The target is a C-type lectin domain family 4 member M-like protein from Amphibalanus amphitrite, possibly a single domain of it: MDAGTSTDICACPAGFSRCAGRCLMKLPQDQLNFTEAQEACGSLGAHLAVPRSTAENQCALSMAVGVDTWLGVSDRAVEGVYAAEDGGDPILLSSPFWGTGEPSDATGEFDCVQIWSNAWDDTLCSFNISSICQIRNCLTPECV

The starting binder is a nanobody: EVQLVESGGGLVQAGGSLRLSCVASGITLSTYLLAWYRQPPGNERDWVATIYYDQTHYADSVKGRFTVSRDNAKNTLYLQMNSLEPEDTATYYCWDKLRKIWGQGTLVTVSS

Computed backbone of the complex, before any changes:
């Protein structure tokens, strides 16, 4: 239900909450691997969350609430290049969002990025954890 | 003083079994992510198995033959290796991702 779209350009779609100018939803389905999580967000017209600012990152951390949670960032396509599902620039290894000592990909198997212990962490894409979806570039989130 | 020490390696015939142990000293083993890796002679270190809280995951080459488990009371990570093949010959290492520490390794040799 897209309630309020015709009269309120700042409204997020049903199930999504506004934070830092983005529409985010913690999926009710937990225990999804990375690919399943991508598909679940895709079915809602969204992608896995890609925080691009301190404010956006704080939104994602607050929604995770200490639960291991997928972000839309991975180096599955090109090892060492952390591509983002929002279609923007790759996430740099120097990003302040990485947890201390992360990414810690010992032999190239930890290709997917999660929130763990209030920071970004590389881990196995096959793990089953929670997910946060972010609406694709939508004109409605531009109200701060 | 924080150490992981592997044991249980040795010489075994193809088709045989071994159980490797990785004992933590100076700390309690992490409840986060613990893994087994192996380094075949003259090759790079390869991932074998991971235990992540209560989830276990395996490399395709060992799936169905190897089992990773954890005994918190003994502060020990295990790797049960069944139906061993000569290609399993390697030095096996345990890894604690939270603390970013490796064990010293234990050699497994599988004879044909």
């Amino acid at each position: 239900m897209d309630a309020g779209t015709s009269t309120d350009i700042c409204a997020c779609p049903a199930g999504f909450s506004r934070c830092a100018g983005r529409c985010l939803m913690k999926l009710p389905q937990d225990q999804l691997n990375f690919t399943e999580a991508q598909e679940a967000c895709g079915s809602l017209g969204a992608h896995l969350a890609v925080p691009r600012s301190t404010a956006e990152n704080q939104c994602a951390l607050s929604m995770a609430v200490g639960v291991d949670t997928w972000l839309g960032v991975s180096d599955r396509a090109v090892e060492g290049v952390y591509a983002a599902e929002d279609g923007g620039d790759p996430i740099l290894l120097s990003s302040p969002f990485w947890g201390t000592g992360e990414p810690s990909d010992a032999t190239g198997e930890f290709d997917c990025v999660q929130i763990w212990s209030n920071a970004w962490d590389d881990t196995l894409c096959s793990f089953n954890i929670s997910s946060i979806c972010q609406i694709r570039n939508c004109l409605t989130p531009e109200c701060v | 003083e924080v150490q992981l020490v592997e044991s249980g390696g040795g010489l075994v015939q193809a088709g045989g079994s071994l159980r490797l142990s990785c004992v933590a000293s100076g700390i309690t083993l992490s409840t986060y992510l613990l893994a087994w890796y192996r380094q075949p002679p003259g090759n790079e270190r390869d991932w074998v198995a991971t235990i992540y809280y209560d989830q276990t995951h395996y490399a395709d080459s060992v799936k169905g033959r190897f089992t990773v488990s954890r005994d918190n009371a003994k502060n020990t990570l295990y790797l049960q290796m069944n139906s061993l093949e000569p290609e399993d010959t390697a030095t096996y290492y345990c890894w604690d991702k939270l603390r970013k520490i490796w064990g010293q390794g234990t050699l497994v040799t599988v004879s044909s």

The site combines strand residues of the target (Gln114, Trp116 and Asp121 to Thr123) with loop residues that include Asp68, Glu102, Phe110, Leu124 and Phe127. The nanobody meets it with all three CDR loops and part of its framework. Numbering runs sequentially along each chain and follows no antibody scheme.

All structures and binding changes here are computed, with none measured. Each trial mutates the parent, meaning the best design so far, and is compared with it.

## Trial 1: Y32L and K97R

What happens when the binder takes Y32L in CDR1 and K97R in CDR3?

Result: A large predicted loss. In the parent, Tyr32 hydrogen-bonds to target Gln114 and Asp121 and rests against Trp116, while Lys97 forms salt bridges with target Glu102, Asp121 and Asp122. Leucine has no hydroxyl, and arginine's broader tip may fit that acidic cluster poorly. The mutant cannot be placed reliably on the target, so both explanations are tentative.

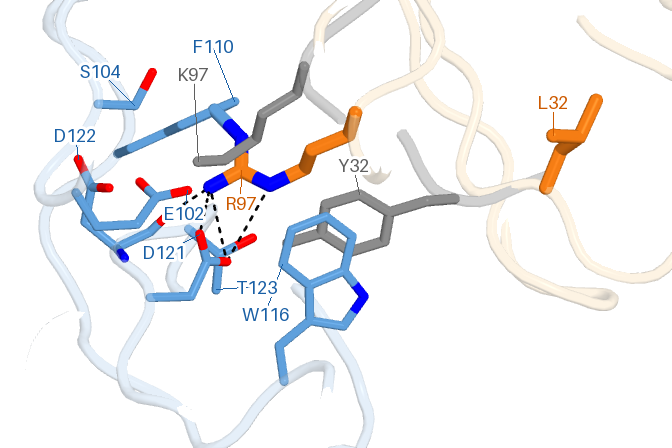
Y32L and K97R near target Glu102, Trp116, Asp121 and Asp122, with old side chains gray, new ones orange and target residues blue. Each close-up shows one of several predicted models, with close polar atoms joined by dashes; only those that persist from model to model count as bonds in the text.

## Trial 2: Y32I and Y52F

How does the binder fare with Y32I in CDR1 and Y52F in CDR2?

Result: It is predicted to bind much more weakly. The parent's Tyr52 hydrogen-bonds to target Asp68 and Gln114, so both replaced tyrosines have Gln114 as a partner. Neither new side chain can supply such bonds, a plausible reason why no dependable bound structure emerges.

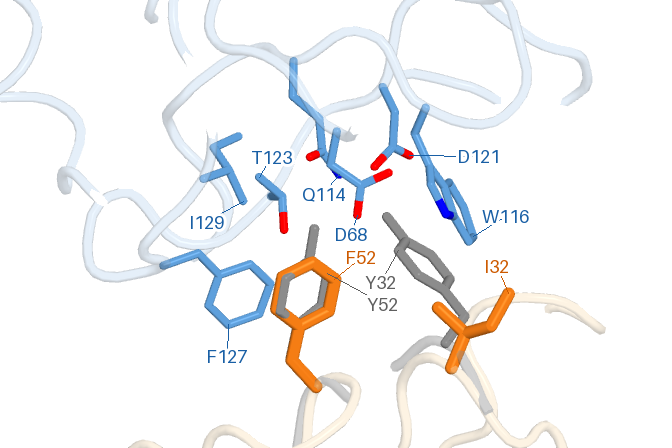
Y32I and Y52F with target Asp68, Gln114, Trp116 and Asp121.

## Trial 3: T56L and L98E

What follows from T56L in CDR2 together with L98E in CDR3?

Result: The pair is expected to enhance affinity, and both mutations are carried forward. Binder position 56 has no lasting target contact before or after, and Glu98 lies against target Trp116 as leucine did. Elsewhere, binder Tyr53 gains packing and a hydrogen bond with target Asp68. That may help, but the contacts do not show which mutation is responsible.

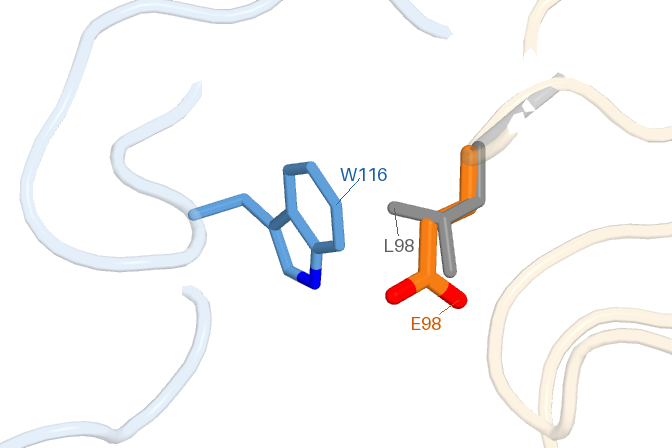
L98E beside target Trp116.

## Trial 4: Q55L and H57S

How do Q55L and H57S, both in CDR2, affect binding?

Result: Predicted affinity falls sharply. The parent's Gln55 hydrogen-bonds to the backbone of target Asn128, and His57 bonds to target Ser126 while leaning on Phe127. Leu55 makes no consistent contact, and the small Ser57 only grazes the surface. Binder Leu33 and Thr50 also lose Phe127, suggesting that the fit around this ring loosens.

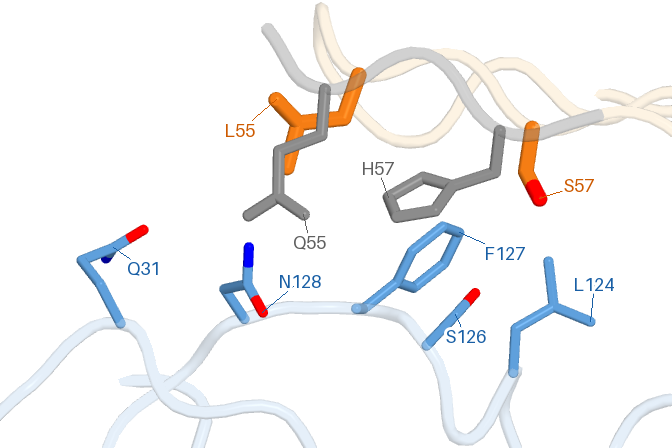
Q55L and H57S with target Ser126, Phe127 and Asn128.

## Trial 5: Y52F and W95E

What does Y52F do when paired with W95E in CDR3?

Result: The combination is expected to reduce affinity greatly. Phe52 still lies against target Phe127 and Ile129 but lacks tyrosine's bonds to Asp68 and Gln114. Glu95 gives up tryptophan's contact with target Phe110, which binder Leu33 also loses, and binder Tyr32 trades its bonds to Gln114 and Asp121 for one to Trp116. Both polar bonding and hydrophobic cover appear to suffer.

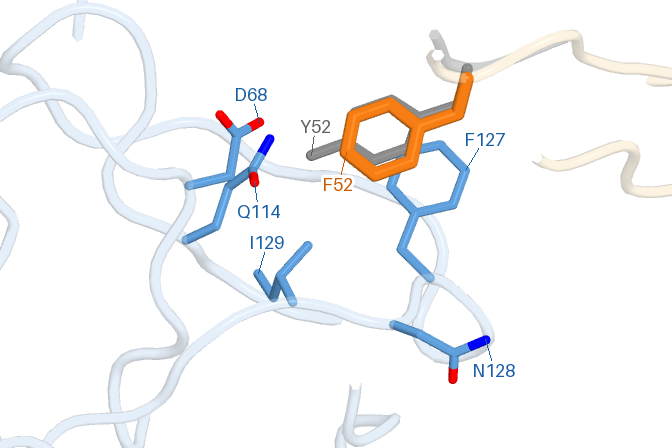
Y52F among target Asp68, Gln114, Phe127 and Ile129.

## Trial 6: T31P and T50L

What comes of T31P in CDR1 with T50L in CDR2?

Result: A predicted gain, and this design becomes the parent. Binder Thr50 touches target Leu124 and Phe127; the longer Leu50 keeps both and reaches Phe110, while binder His57 now meets Leu124. A larger nonpolar side chain plausibly suits this hydrophobic patch. Binder position 31 has no persistent contact either way, but proline could stiffen its loop, so the credit cannot be divided.

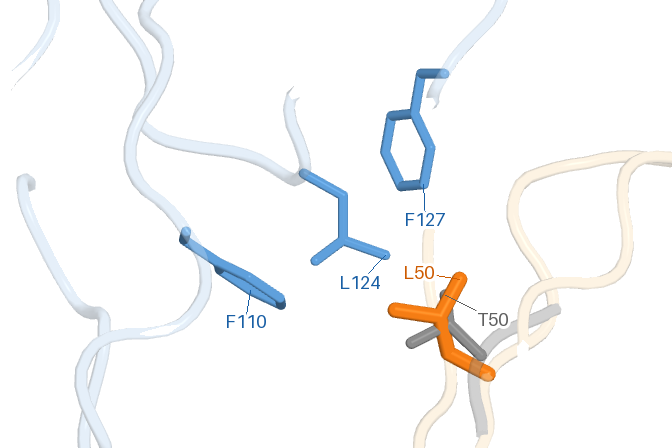
T50L with target Phe110, Leu124 and Phe127.

## Trial 7: L33F and K100Y

How does the design respond to L33F in CDR1 and K100Y in CDR3?

Result: The mutant is predicted to bind far more weakly. Phe33 meets target Phe110 and Phe127, just as leucine does. Binder Lys100 forms a salt bridge with target Glu102, whereas the uncharged Tyr100 only brushes that loop, and binder Lys97 loses its bond to target Ser104. The missing charge is a likely contributor, though the bulkier Phe33 may cost something too.

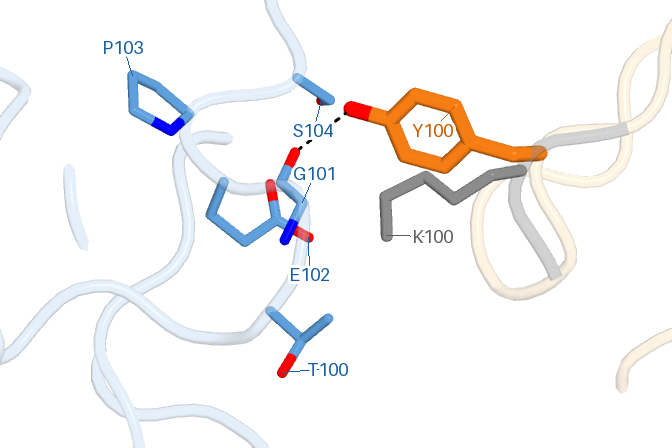
K100Y beside target Gly101, Glu102 and Ser104.

## Trial 8: H57W and K97V

What is the effect of H57W in CDR2 plus K97V in CDR3?

Result: A steep drop in predicted affinity. Valine cannot reproduce Lys97's salt bridges to the target's acidic cluster, and tryptophan may be too large for His57's place against target Leu124, Ser126 and Phe127. These remain guesses, because the modelled complex is too uncertain to read.

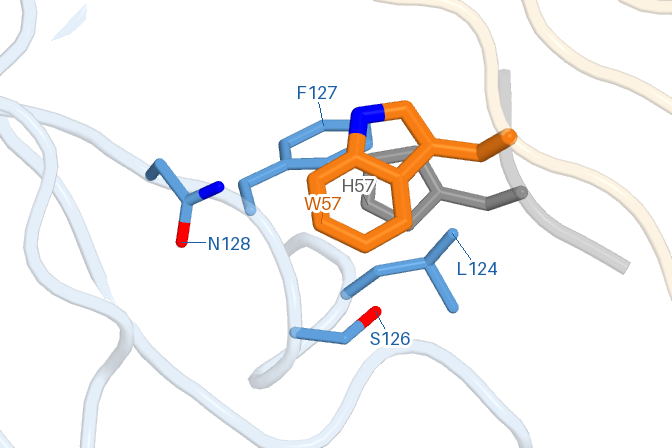
H57W near target Leu124, Ser126 and Phe127.

## Trial 9: L33I

What happens with L33I alone in CDR1?

Result: The binder is predicted to bind much more tightly, and Ile33 is carried forward. Leu33 contacts target Phe110 and Phe127; Ile33 keeps Phe127 and exchanges Phe110 for Thr123. Its neighbour Tyr32 now also packs against target Asp121. The two side chains are isomers, so shape is the likely cause: branching nearer the backbone may seat CDR1 better against this strand.

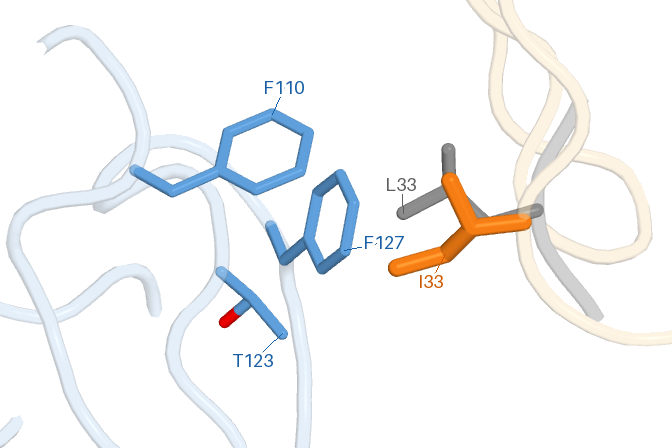
L33I with target Phe110, Thr123 and Phe127.

## Trial 10: I33F and E98L

How does I33F fare alongside E98L, which restores the starting residue?

Result: A large predicted loss. Phe33 touches target Phe110 and Phe127 but not Thr123, and Leu98 sits on target Trp116 as glutamate does. Binder Tyr32 loses its packing on Asp121, and binder Tyr53 its bond to Trp116. This fits a preference for isoleucine's shape at position 33, although the reversion may share the blame.

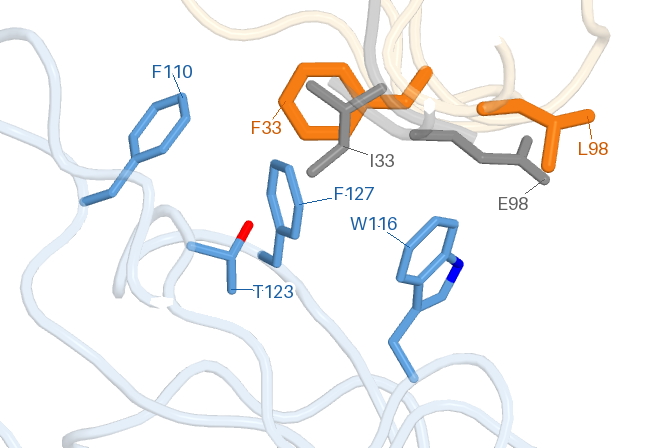
I33F and E98L with target Phe110, Trp116, Thr123 and Phe127.

## Trial 11: Y52A and K100Y

What if Y52A in CDR2 accompanies K100Y in CDR3?

Result: These mutations are expected to reduce affinity severely. Ala52 retains only target Phe127, losing Ile129 and the bonds to Asp68 and Gln114. Tyr100 lies along target Gly101 and Ser104 this time, but cannot form the salt bridge to Glu102. Binder Ile33, Trp47 and Gln55 also shed contacts, suggesting a wider disturbance.

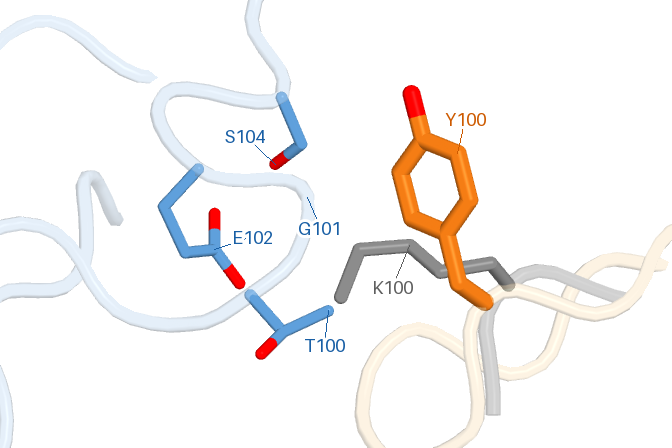
K100Y with target Gly101, Glu102 and Ser104.

## Trial 12: Y32F

What does Y32F in CDR1 do by itself?

Result: The design is predicted to bind more weakly. Phe32 keeps a ring against target Trp116 but loses the bonds to Gln114 and Asp121. Binder Ile33 also leaves target Thr123, and binder Tyr53 no longer bonds to Trp116. Only a hydroxyl has been removed, so that group probably helps position its neighbours as well as making its own bonds.

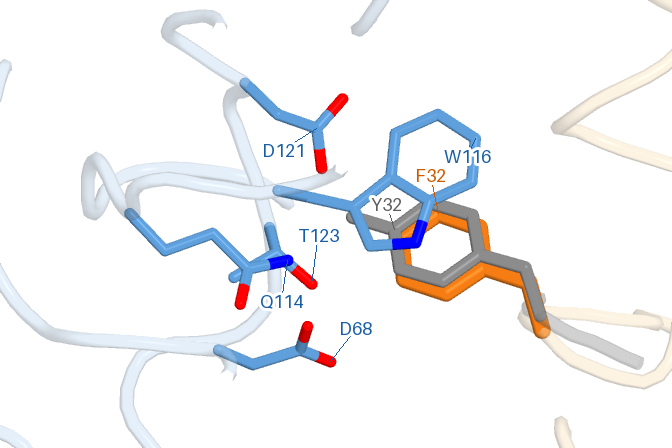
Y32F among target Gln114, Trp116, Asp121 and Thr123.

## Trial 13: Y53F and H57D

How do Y53F and H57D in CDR2 change the prediction?

Result: Expected affinity is much lower. Binder Tyr53 hydrogen-bonds to target Asp68 and Trp116, while Phe53 merely skims Asp68. Asp57 preserves histidine's bond to target Ser126 and its contact with Leu124, but no longer packs on Ser126 or Phe127. The missing hydroxyl and the missing ring may each contribute.

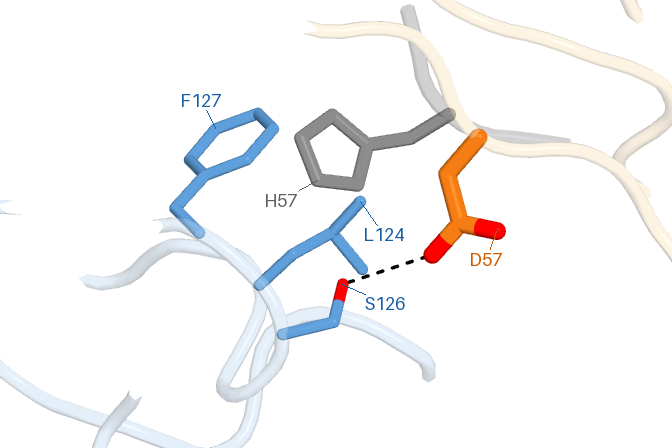
H57D beside target Leu124, Ser126 and Phe127.

## Trial 14: Y32F and Y52L

What happens when Y32F is joined by Y52L?

Result: A large predicted loss. No trustworthy bound structure emerges, as in trial 2, where the same tyrosines are replaced. Y32F alone costs less, so Y52L appears to add to the damage, perhaps because neither position can now bond to target Gln114.

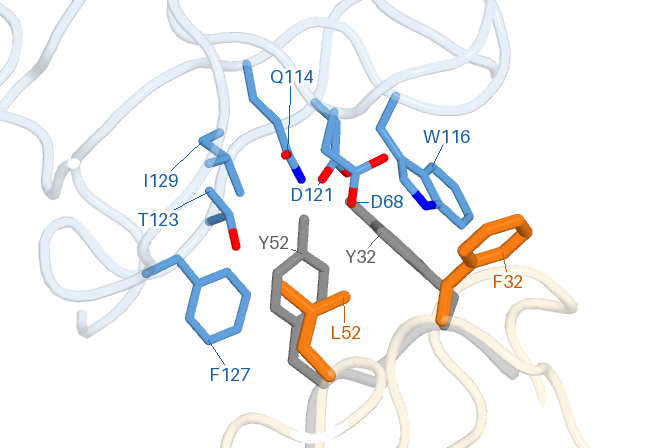
Y32F and Y52L with target Asp68, Gln114, Asp121 and Phe127.

## Trial 15: I33H and E98T

How does the binder do with I33H in CDR1 and E98T in CDR3?

Result: It is predicted to bind far more weakly. His33 loses target Thr123 and scarcely meets Phe127, while the shorter Thr98 hardly reaches target Trp116. Binder Tyr32 loses its hold on Asp121, and binder Tyr53 its bond to Trp116. A polar ring may be a poor substitute for isoleucine, though neither mutation is tested alone.

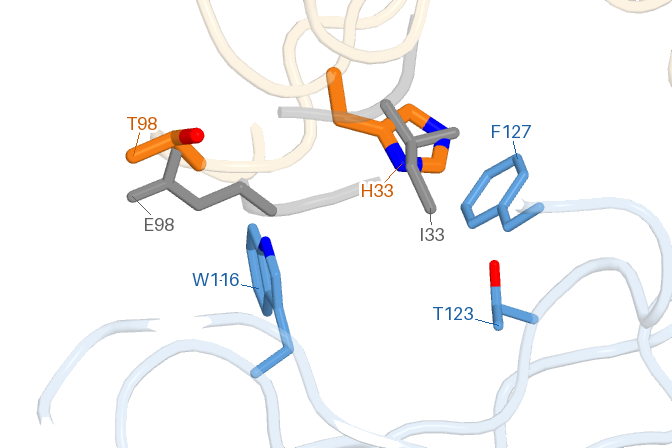
I33H and E98T with target Trp116, Thr123 and Phe127.

## Trial 16: Y32S

What is the effect of Y32S alone?

Result: It is expected to reduce affinity. Ser32 still touches target Trp116 but bonds to neither Gln114 nor Asp121, and binder Ile33 shifts from target Thr123 to Trp116. Taken with Y32F, this suggests that neither a ring nor a hydroxyl suffices: tyrosine's ring holds its hydroxyl far enough out to reach those partners.

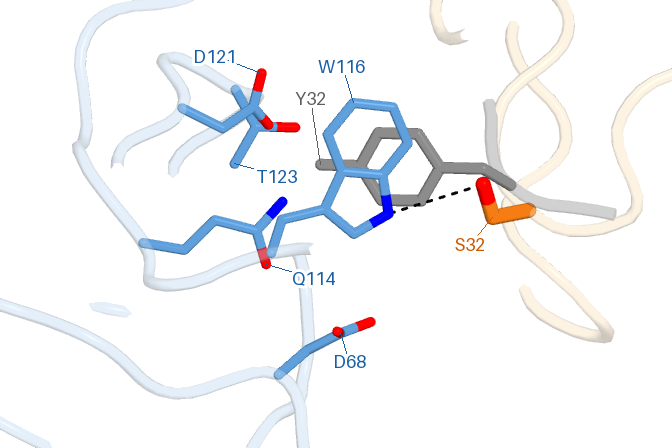
Y32S among target Gln114, Trp116, Asp121 and Thr123.

## What this target asks of a binder

The best design comes from trial 9, carries T31P, L33I, T50L, T56L and L98E, and is predicted to bind much more tightly than the start: EVQLVESGGGLVQAGGSLRLSCVASGITLSPYILAWYRQPPGNERDWVALIYYDQLHYADSVKGRFTVSRDNAKNTLYLQMNSLEPEDTATYYCWDKERKIWGQGTLVTVSS

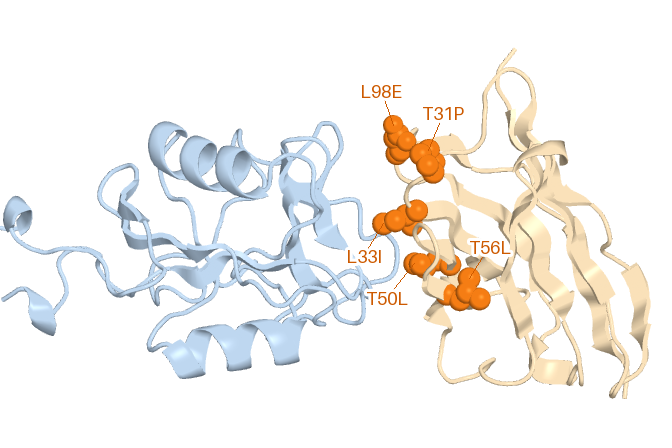
The whole final complex, with the target pale blue, the binder pale orange and side chains that differ from the start as orange spheres.

The predictions favor aliphatic side chains at the target's hydrophobic patch: binder Ile33 against Thr123 and Phe127, and Leu50 against Phe110, Leu124 and Phe127. Binder Trp95 and His57 add rings beside them. At the polar part of the site, they favor binder Tyr32, Tyr52 and Tyr53, whose hydrogen bonds together reach target Asp68, Gln114, Trp116 and Asp121, along with binder Gln55 at the Asn128 backbone. Facing the target's acidic Glu102, Asp121 and Asp122, they favor keeping binder Lys97 and Lys100. Binder Pro31, Leu56 and Glu98 arrive in paired mutations, so their own value is uncertain.

The predictions argue against removing or shortening the reach of the tyrosine hydroxyls, replacing either lysine, exchanging His57, or putting a ring at position 33. The evidence is clearest for Tyr32 and Ile33, where single mutations isolate the effect; the other preferences are inferred from pairs.